Client: The target is CheW, a bacterial adaptor protein that couples chemotaxis receptors to the kinase CheA. Its sequence, possibly one domain of the protein: MATKQFVTFRIESDLLGIDVLRVREISRILDITPVPEAPAYVRGLVNLRGQTLTVFDLGIRLGLPRRKITEESHNVVLKHHPVGLLVDSIGNIVQCDELEVEQGPANAGSIEEKFIEGVLKLEDELLVILHTGKLLEYVGL
The starting binder is a 77-residue minibinder: RSELEKQLYQIFREAGKLSESEIDDAVSRIMKISKDYGLSKNDVALEIAKILEIHEDENLSVDQIIEKFEEWVKETQ
What does the site look like?

Consultant: It is a mostly strand-built surface on the target. Greasy side chains (V20, L21, V23, I26, I90, I93) sit among polar and charged ones (T3, K4, Q5, D19, R24, E25, H74, Q95). The binder lays helix 1 and helix 3 across it. Helix 3 does most of the work, with L46 packed among V20, V23, E25 and I26. Structures and binding effects alike are computed estimates, and only experiments could confirm them.

Client: Take N42 on helix 3. It packs against the target's I26 and hydrogen-bonds to H74. Is the predicted effect of N42→M on affinity positive, negative or null?

Consultant: Negative. M42 packs on I26 and I90, but the hydrogen bond to H74 is gone. Methionine's side chain is greasy and can't replace that polar link, which probably costs more than the extra packing earns. The starting design remains the incumbent.

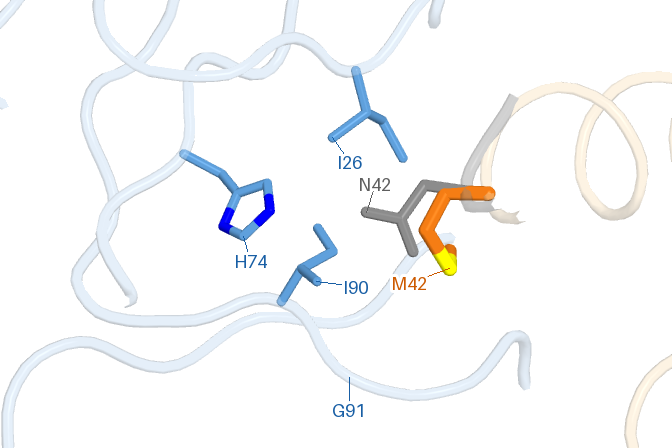
N42→M on the binder, with the old side chain in gray, the new one in orange and the target's I26, H74, I90 and G91 in blue. Each close-up shows one of several predicted models, with close polar atoms joined by dashes; the discussion ignores those that don't recur across predictions.

Client: Now a double mutant, N42→P with K50→Q. N42 has the contacts just described. K50, also on helix 3, packs on the target's V20 and L21 and hydrogen-bonds to the backbone of V23. Would this pair be a step backward?

Consultant: Yes, predicted binding worsens. P42 keeps only I26. Q50 hydrogen-bonds to the backbones of V20 and V23 but no longer packs on L21. Elsewhere, A49 stops packing on I93 and E56 loses its hydrogen bond to T3. Proline tends to disrupt helices, which may contribute, but the two substitutions can't be separated. The incumbent is unchanged.

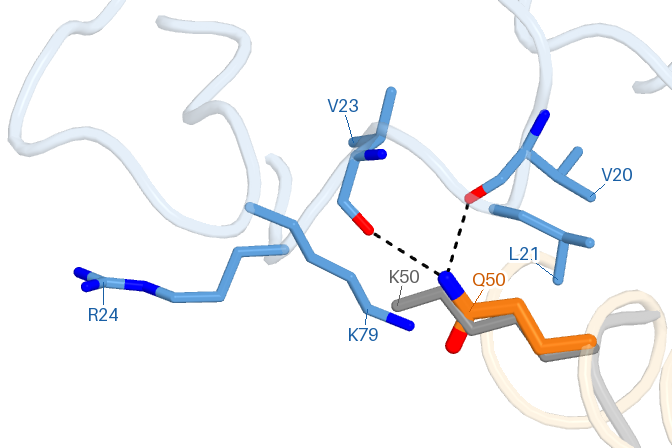
K50→Q on the binder, with V20, L21, V23, R24 and K79 of the target.

Client: A49 sits mid-helix 3, where its own backbone hydrogen-bonds to the target's Q5 and its small side chain packs on I93. Is predicted binding better after A49→K, or not?

Consultant: Not. It's far worse, and the model no longer places the binder with any confidence, so there are no new contacts to read. Lysine is long and charged where alanine is tiny, so crowding is the likely problem. The incumbent stays.

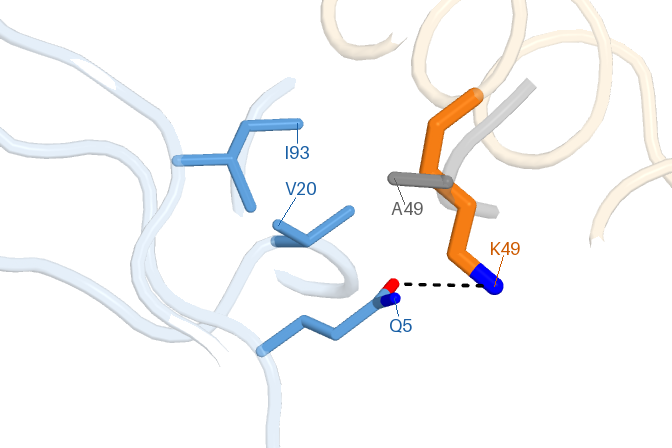
A49→K on the binder, with Q5, V20 and I93 of the target.

Client: E53, further along helix 3, hydrogen-bonds to the target's Q5 and packs on L21, though its negative charge lies near D19's. What happens to predicted binding if we go with E53→T?

Consultant: It gets weaker. T53 still hydrogen-bonds to Q5 and packs on L21, but A49's backbone loses its bond to Q5 and K50 no longer packs on L21. Removing the like charge near D19 apparently doesn't make up for those losses. We keep the incumbent.

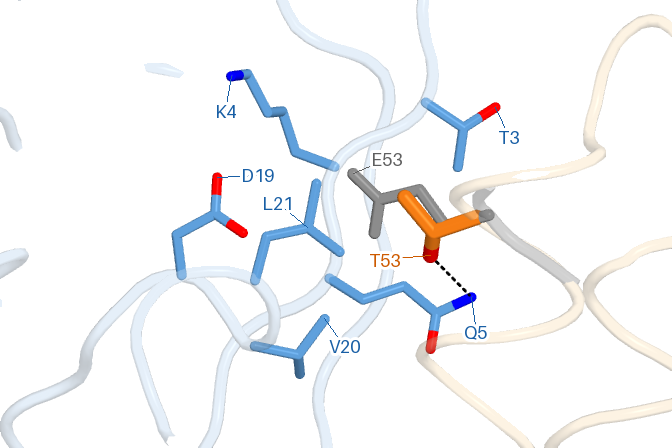
E53→T on the binder, with T3, K4, Q5, D19, V20 and L21 of the target.

Client: Back to K50, with its packing on V20 and L21 and its hydrogen bond to V23's backbone. If we swap in K50→F, is the binder predicted to hold the target any differently?

Consultant: Yes, it loses its hold by a wide margin, and the modelled pose can't be trusted. Phenylalanine could offer greasy contact, but its side chain can't hydrogen-bond to V23's backbone, a likely part of the loss. The incumbent stands.

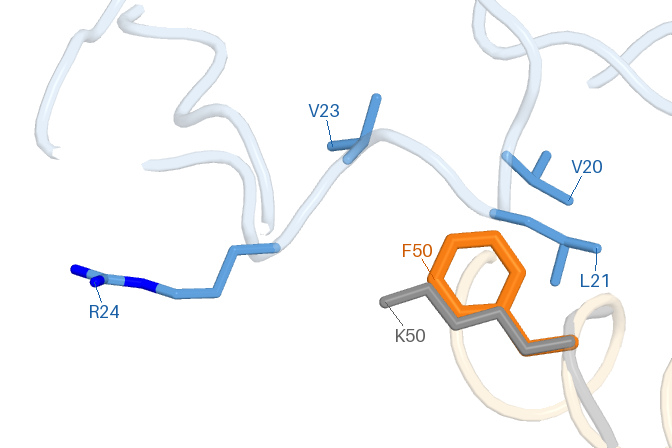
K50→F, laid onto the earlier design's pose, with V20, L21, V23 and R24 of the target.

Client: What about K50→D together with E53→H? K50 reaches V20, L21 and V23's backbone; E53 reaches Q5 and L21, near D19. Is the predicted effect on affinity positive, negative or null?

Consultant: Strongly negative. Neither new side chain has a dependable position in the model. Aspartate is shorter than lysine and reverses its charge, a plausible handicap at 50, but the pair doesn't show how much histidine contributes. The incumbent holds.

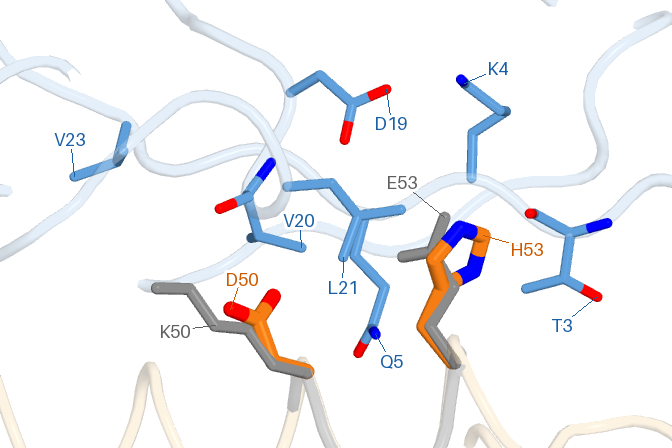
K50→D and E53→H, laid onto the earlier design's pose, with T3, K4, Q5, D19, V20, L21 and V23 of the target.

Client: Another pair: Q10→I on helix 1 and E53→V on helix 3. Q10 hydrogen-bonds to the backbone of the target's I93, while E53 bonds to Q5 and packs on L21. Would this be a step backward?

Consultant: Yes, a large one by prediction. I10 finds no lasting contact. V53 packs on Q5 and L21, and nearby I11 gains packing on I93, but A49 loses both its backbone bond to Q5 and its packing on I93. Neither new side chain can hydrogen-bond, which may explain part of the drop; the share of each is unknown. No change to the incumbent.

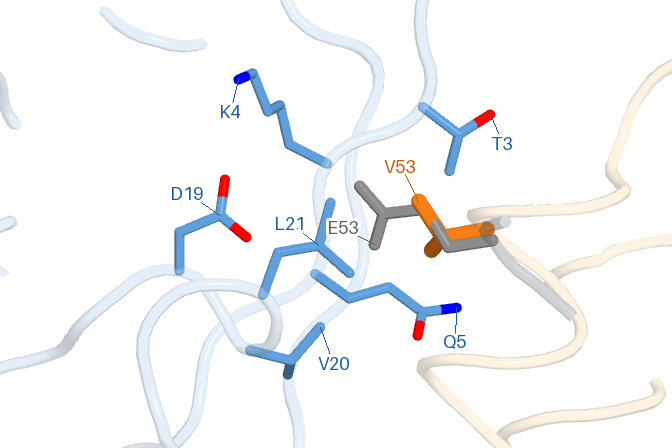
E53→V on the binder, with T3, K4, Q5, D19, V20 and L21 of the target.

Client: Consider A49→Q with I54→F, both on helix 3. A49 bonds to Q5 through its backbone and packs on I93; I54 packs on L21. Is predicted binding better, or not?

Consultant: Not. It's far worse, with no reliable placement for either residue. Both replacements are bulkier than the originals, so crowding is a reasonable suspicion, though the pair doesn't say which one matters more. The incumbent carries on.

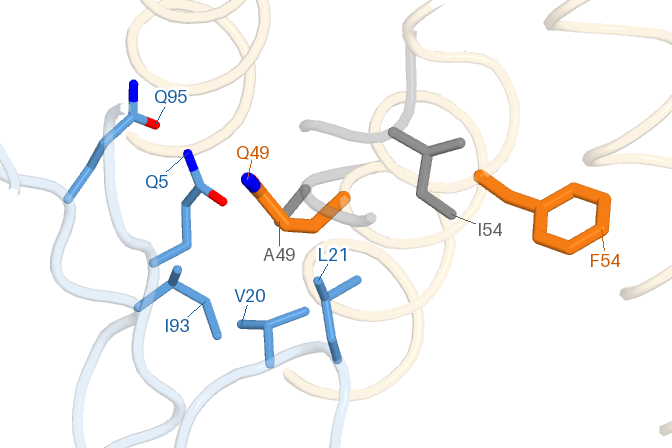
A49→Q and I54→F on the binder, with Q5, V20, L21, I93 and Q95 of the target.

Client: Now L46, the helix 3 leucine against V20, V23, E25 and I26. What happens to predicted binding if we go with L46→F?

Consultant: It drops sharply, and the model can't settle on a pose. Phenylalanine is also greasy, so lost hydrophobicity is an unlikely cause. Its larger, rigid ring may simply not fit where leucine does. The incumbent remains.

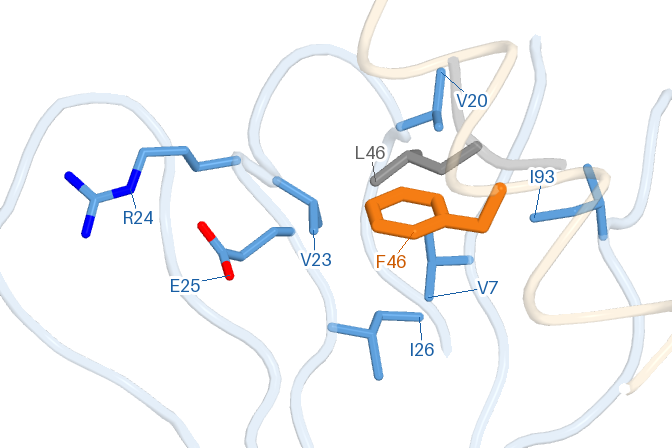
L46→F on the binder, with V7, V20, V23, R24, E25, I26 and I93 of the target.

Client: Same position, same old contacts, but L46→R. Does the binder hold onto the target any differently?

Consultant: Yes, it is predicted to lose its grip badly, again without a trustworthy pose. Arginine could in principle pair with E25, but it puts a charge among the target's valines and I26, probably a poor exchange for leucine. We stay with the incumbent.

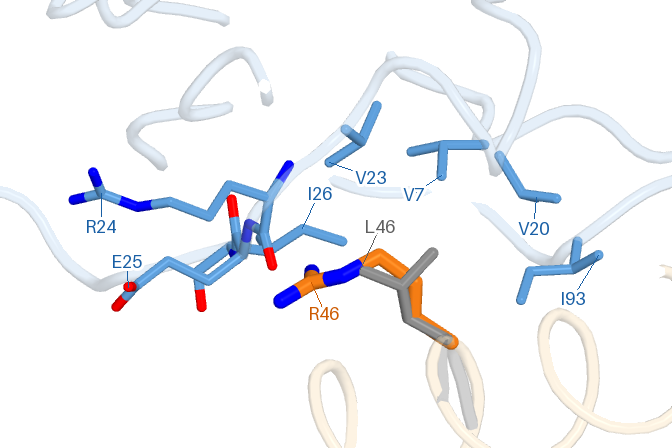
L46→R, laid onto the earlier design's pose, with V7, V20, V23, R24, E25, I26 and I93 of the target.

Client: Return to N42, which packs on I26 and hydrogen-bonds to H74. Is the predicted effect of N42→Y on affinity positive, negative or null?

Consultant: Positive. Y42 packs on I26, H74 and I90 together. Methionine also reached the two isoleucines but not H74, so the broad aromatic ring's contact with that histidine may be what helps. I11 gains packing on I93 while A49 loses its own. This mutant becomes the incumbent, so Y42 is carried forward.

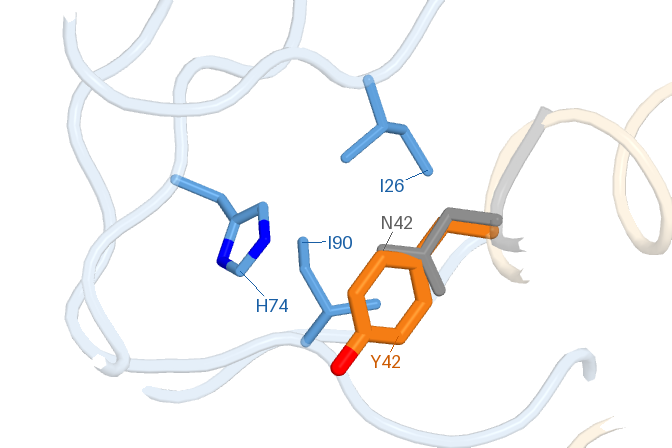
N42→Y on the binder, with I26, H74 and I90 of the target.

Client: With Y42 in place, look at its neighbour D43. It hydrogen-bonds to the backbone of I26 and packs on E25, whose negative charge is close to its own. Would D43→E be a step backward?

Consultant: No, more like standing still: predicted binding is about the same. E43 keeps the bond to I26's backbone and packs on both E25 and I26. K50 gains a bond to R24's backbone, while Q10 loses its bond to I93's. The negative charge facing E25 remains, which may be why little changes. The incumbent keeps D43.

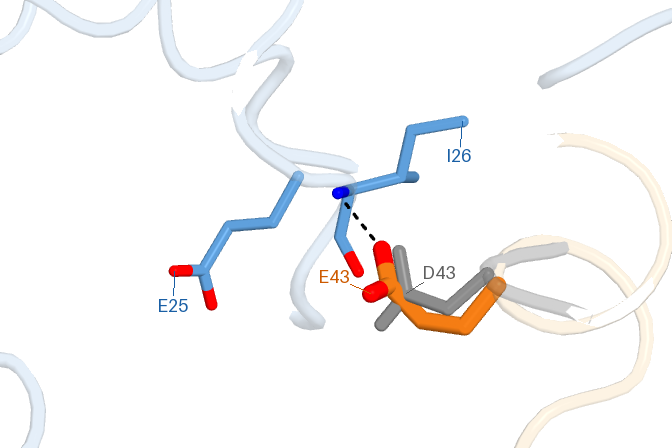
D43→E on the binder, with E25 and I26 of the target.

Client: On helix 1, Q7 packs on the target's N92 and hydrogen-bonds to I93's backbone. Is predicted binding better after Q7→R, or not?

Consultant: Not. It's far worse, and the pose is too uncertain to interpret. Arginine is larger and charged, which may not suit this spot, but the contacts don't explain so large a fall. The incumbent is retained.

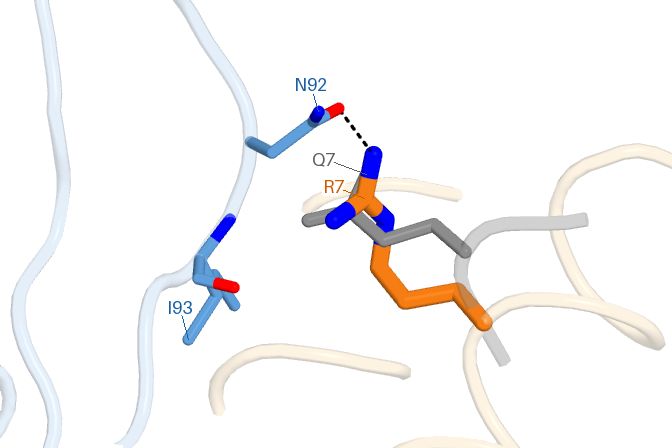
Q7→R on the binder, with N92 and I93 of the target.

Client: E56 lies in the loop after helix 3 and hydrogen-bonds to the target's T3. What happens to predicted binding if we go with E56→L?

Consultant: It weakens. L56 makes only glancing contact with M1 and T3. K50 picks up a bond to R24's backbone, but that doesn't rescue the mutant. Leucine's side chain can't hydrogen-bond to T3, the likely reason. E56 stays in the incumbent.

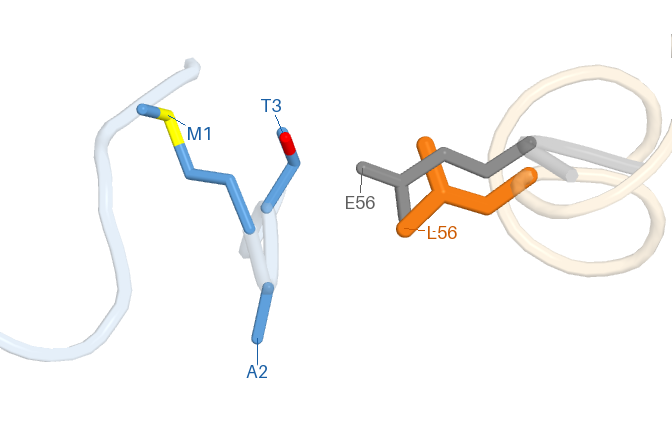
E56→L on the binder, with M1, A2 and T3 of the target.

Client: In the current incumbent, L46 packs on V20 and V23. If we swap in L46→Q, does the binder hold on any differently?

Consultant: Yes, it is predicted to hold far less well, with no clear pose. Glutamine is uncharged and close to leucine in size, so polarity alone may be enough to spoil this greasy contact. The incumbent is untouched.

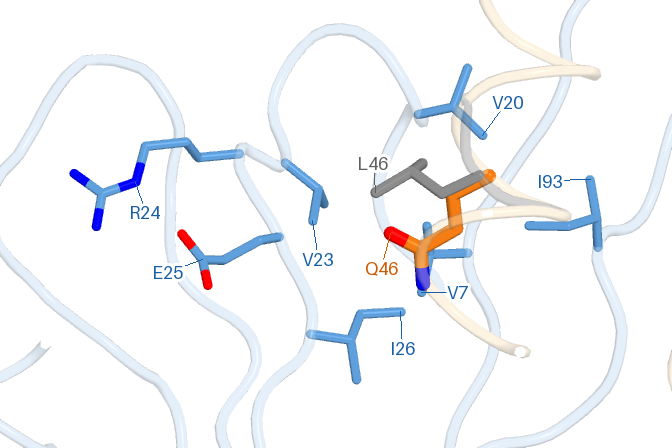
L46→Q, laid onto the earlier design's pose, with V7, V20, V23, R24, E25, I26 and I93 of the target.

Client: And L46→K, replacing the same packing on V20 and V23? Is the predicted effect on affinity positive, negative or null?

Consultant: Negative, and large. Here the new contacts are visible: K46 packs on V7 and hydrogen-bonds to R24's backbone. But the packing on V20 and V23 is gone, as are Q10's bond to I93's backbone and E53's to Q5. A charged side chain seems a poor stand-in for leucine. The incumbent stays.

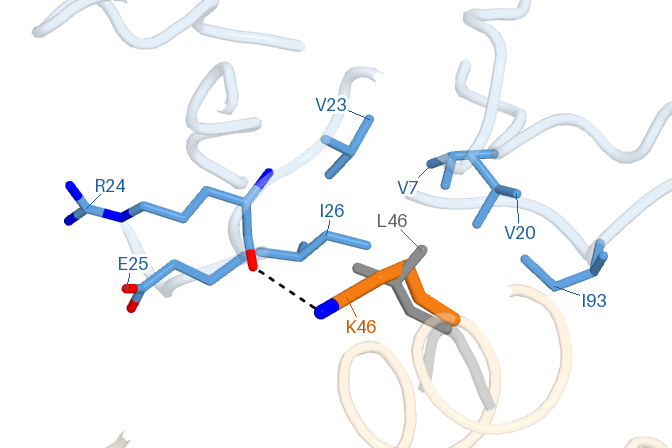
L46→K on the binder, with V7, V20, V23, R24, E25, I26 and I93 of the target.

Client: E14 on helix 1 packs on the target's Q95 and hydrogen-bonds to it through its own backbone. Would E14→D be a step backward?

Consultant: No, a step forward: predicted binding improves. D14 keeps both contacts with Q95, while Q10 loses its bond to I93's backbone. The charge is the same and the side chain shorter, but the contacts don't explain the gain. This mutant is the new incumbent, carrying Y42 and D14.

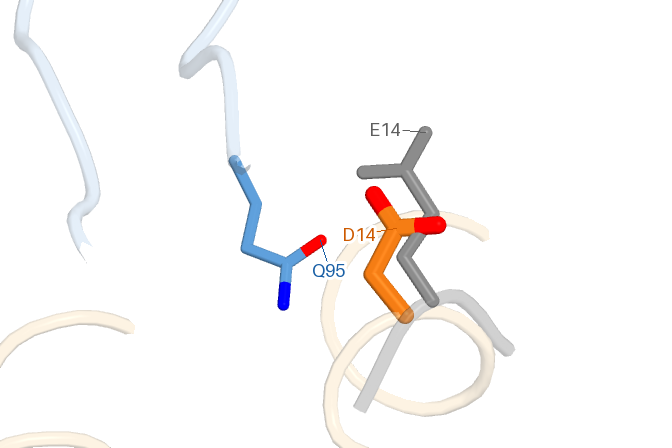
E14→D on the binder, with Q95 of the target.

Client: On that background, try D43→N with E56→Q. D43 bonds to I26's backbone and packs on E25, like charge near like. E56 hydrogen-bonds to T3, both side chain and backbone. Is predicted binding better, or not?

Consultant: Better, yes. N43 keeps the bond to I26's backbone and packs on I26, and Q56 keeps both bonds to T3. E53 now packs on K4 and forms a salt bridge with it, giving up its bond to Q5's side chain. Losing the negative charge beside E25 probably helps, but the pair can't be split to prove it. Both substitutions join the incumbent.

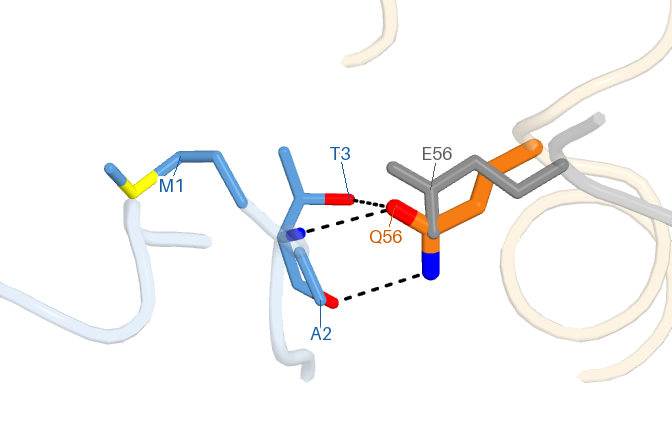
E56→Q on the binder, with M1, A2 and T3 of the target.

Client: So which design is best overall?

Consultant: This one, with E14→D, N42→Y, D43→N and E56→Q. It is predicted to bind far better than the start, through a confidently modelled interface: RSELEKQLYQIFRDAGKLSESEIDDAVSRIMKISKDYGLSKYNVALEIAKILEIHQDENLSVDQIIEKFEEWVKETQ

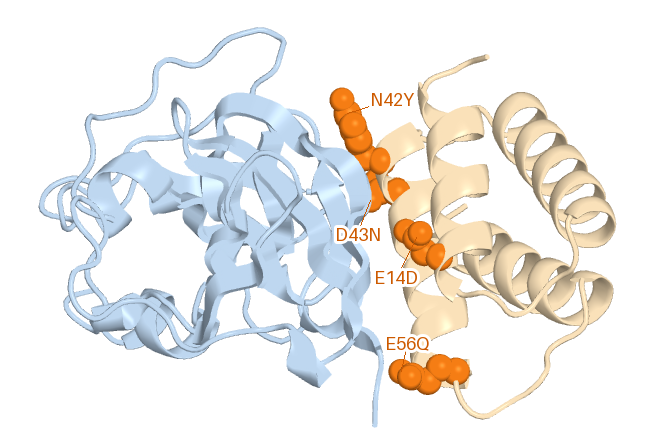
The whole final complex, with the target in pale blue, the binder in pale orange and the side chains that differ from the start as orange spheres.

Client: What does this target want from a binder?

Consultant: The predictions favor a helix 3 that matches the target's greasy patch closely. Position 46 wants leucine against V20 and V23: phenylalanine, arginine, glutamine and lysine all fare far worse. Position 49 favors small alanine near Q5 and I93; lysine fails there, as does glutamine, though that was tested only alongside I54→F. Position 42 favors tyrosine, an aromatic spanning I26, H74 and I90, over asparagine or methionine.

Around these, polar side chains matter. K50 reaches V20, L21 and nearby backbone, and no replacement helps, though aspartate and glutamine came only in pairs. E53 is also best kept: threonine is worse, and valine and histidine lose in pairs. At 43, a side chain that bonds to I26's backbone suits the site, and a neutral one may be better beside E25. At 56, keep one that can hydrogen-bond to T3; leucine can't.

On helix 1, Q7 is better left alone than turned into arginine, and aspartate is favored at 14 for reasons the contacts don't show. Q10's bond to I93's backbone looks dispensable, since predicted binding improves with E14→D even as that bond disappears.

Above all, avoid bulk at 49, polar or oversized side chains at 46, and needless negative charge facing E25.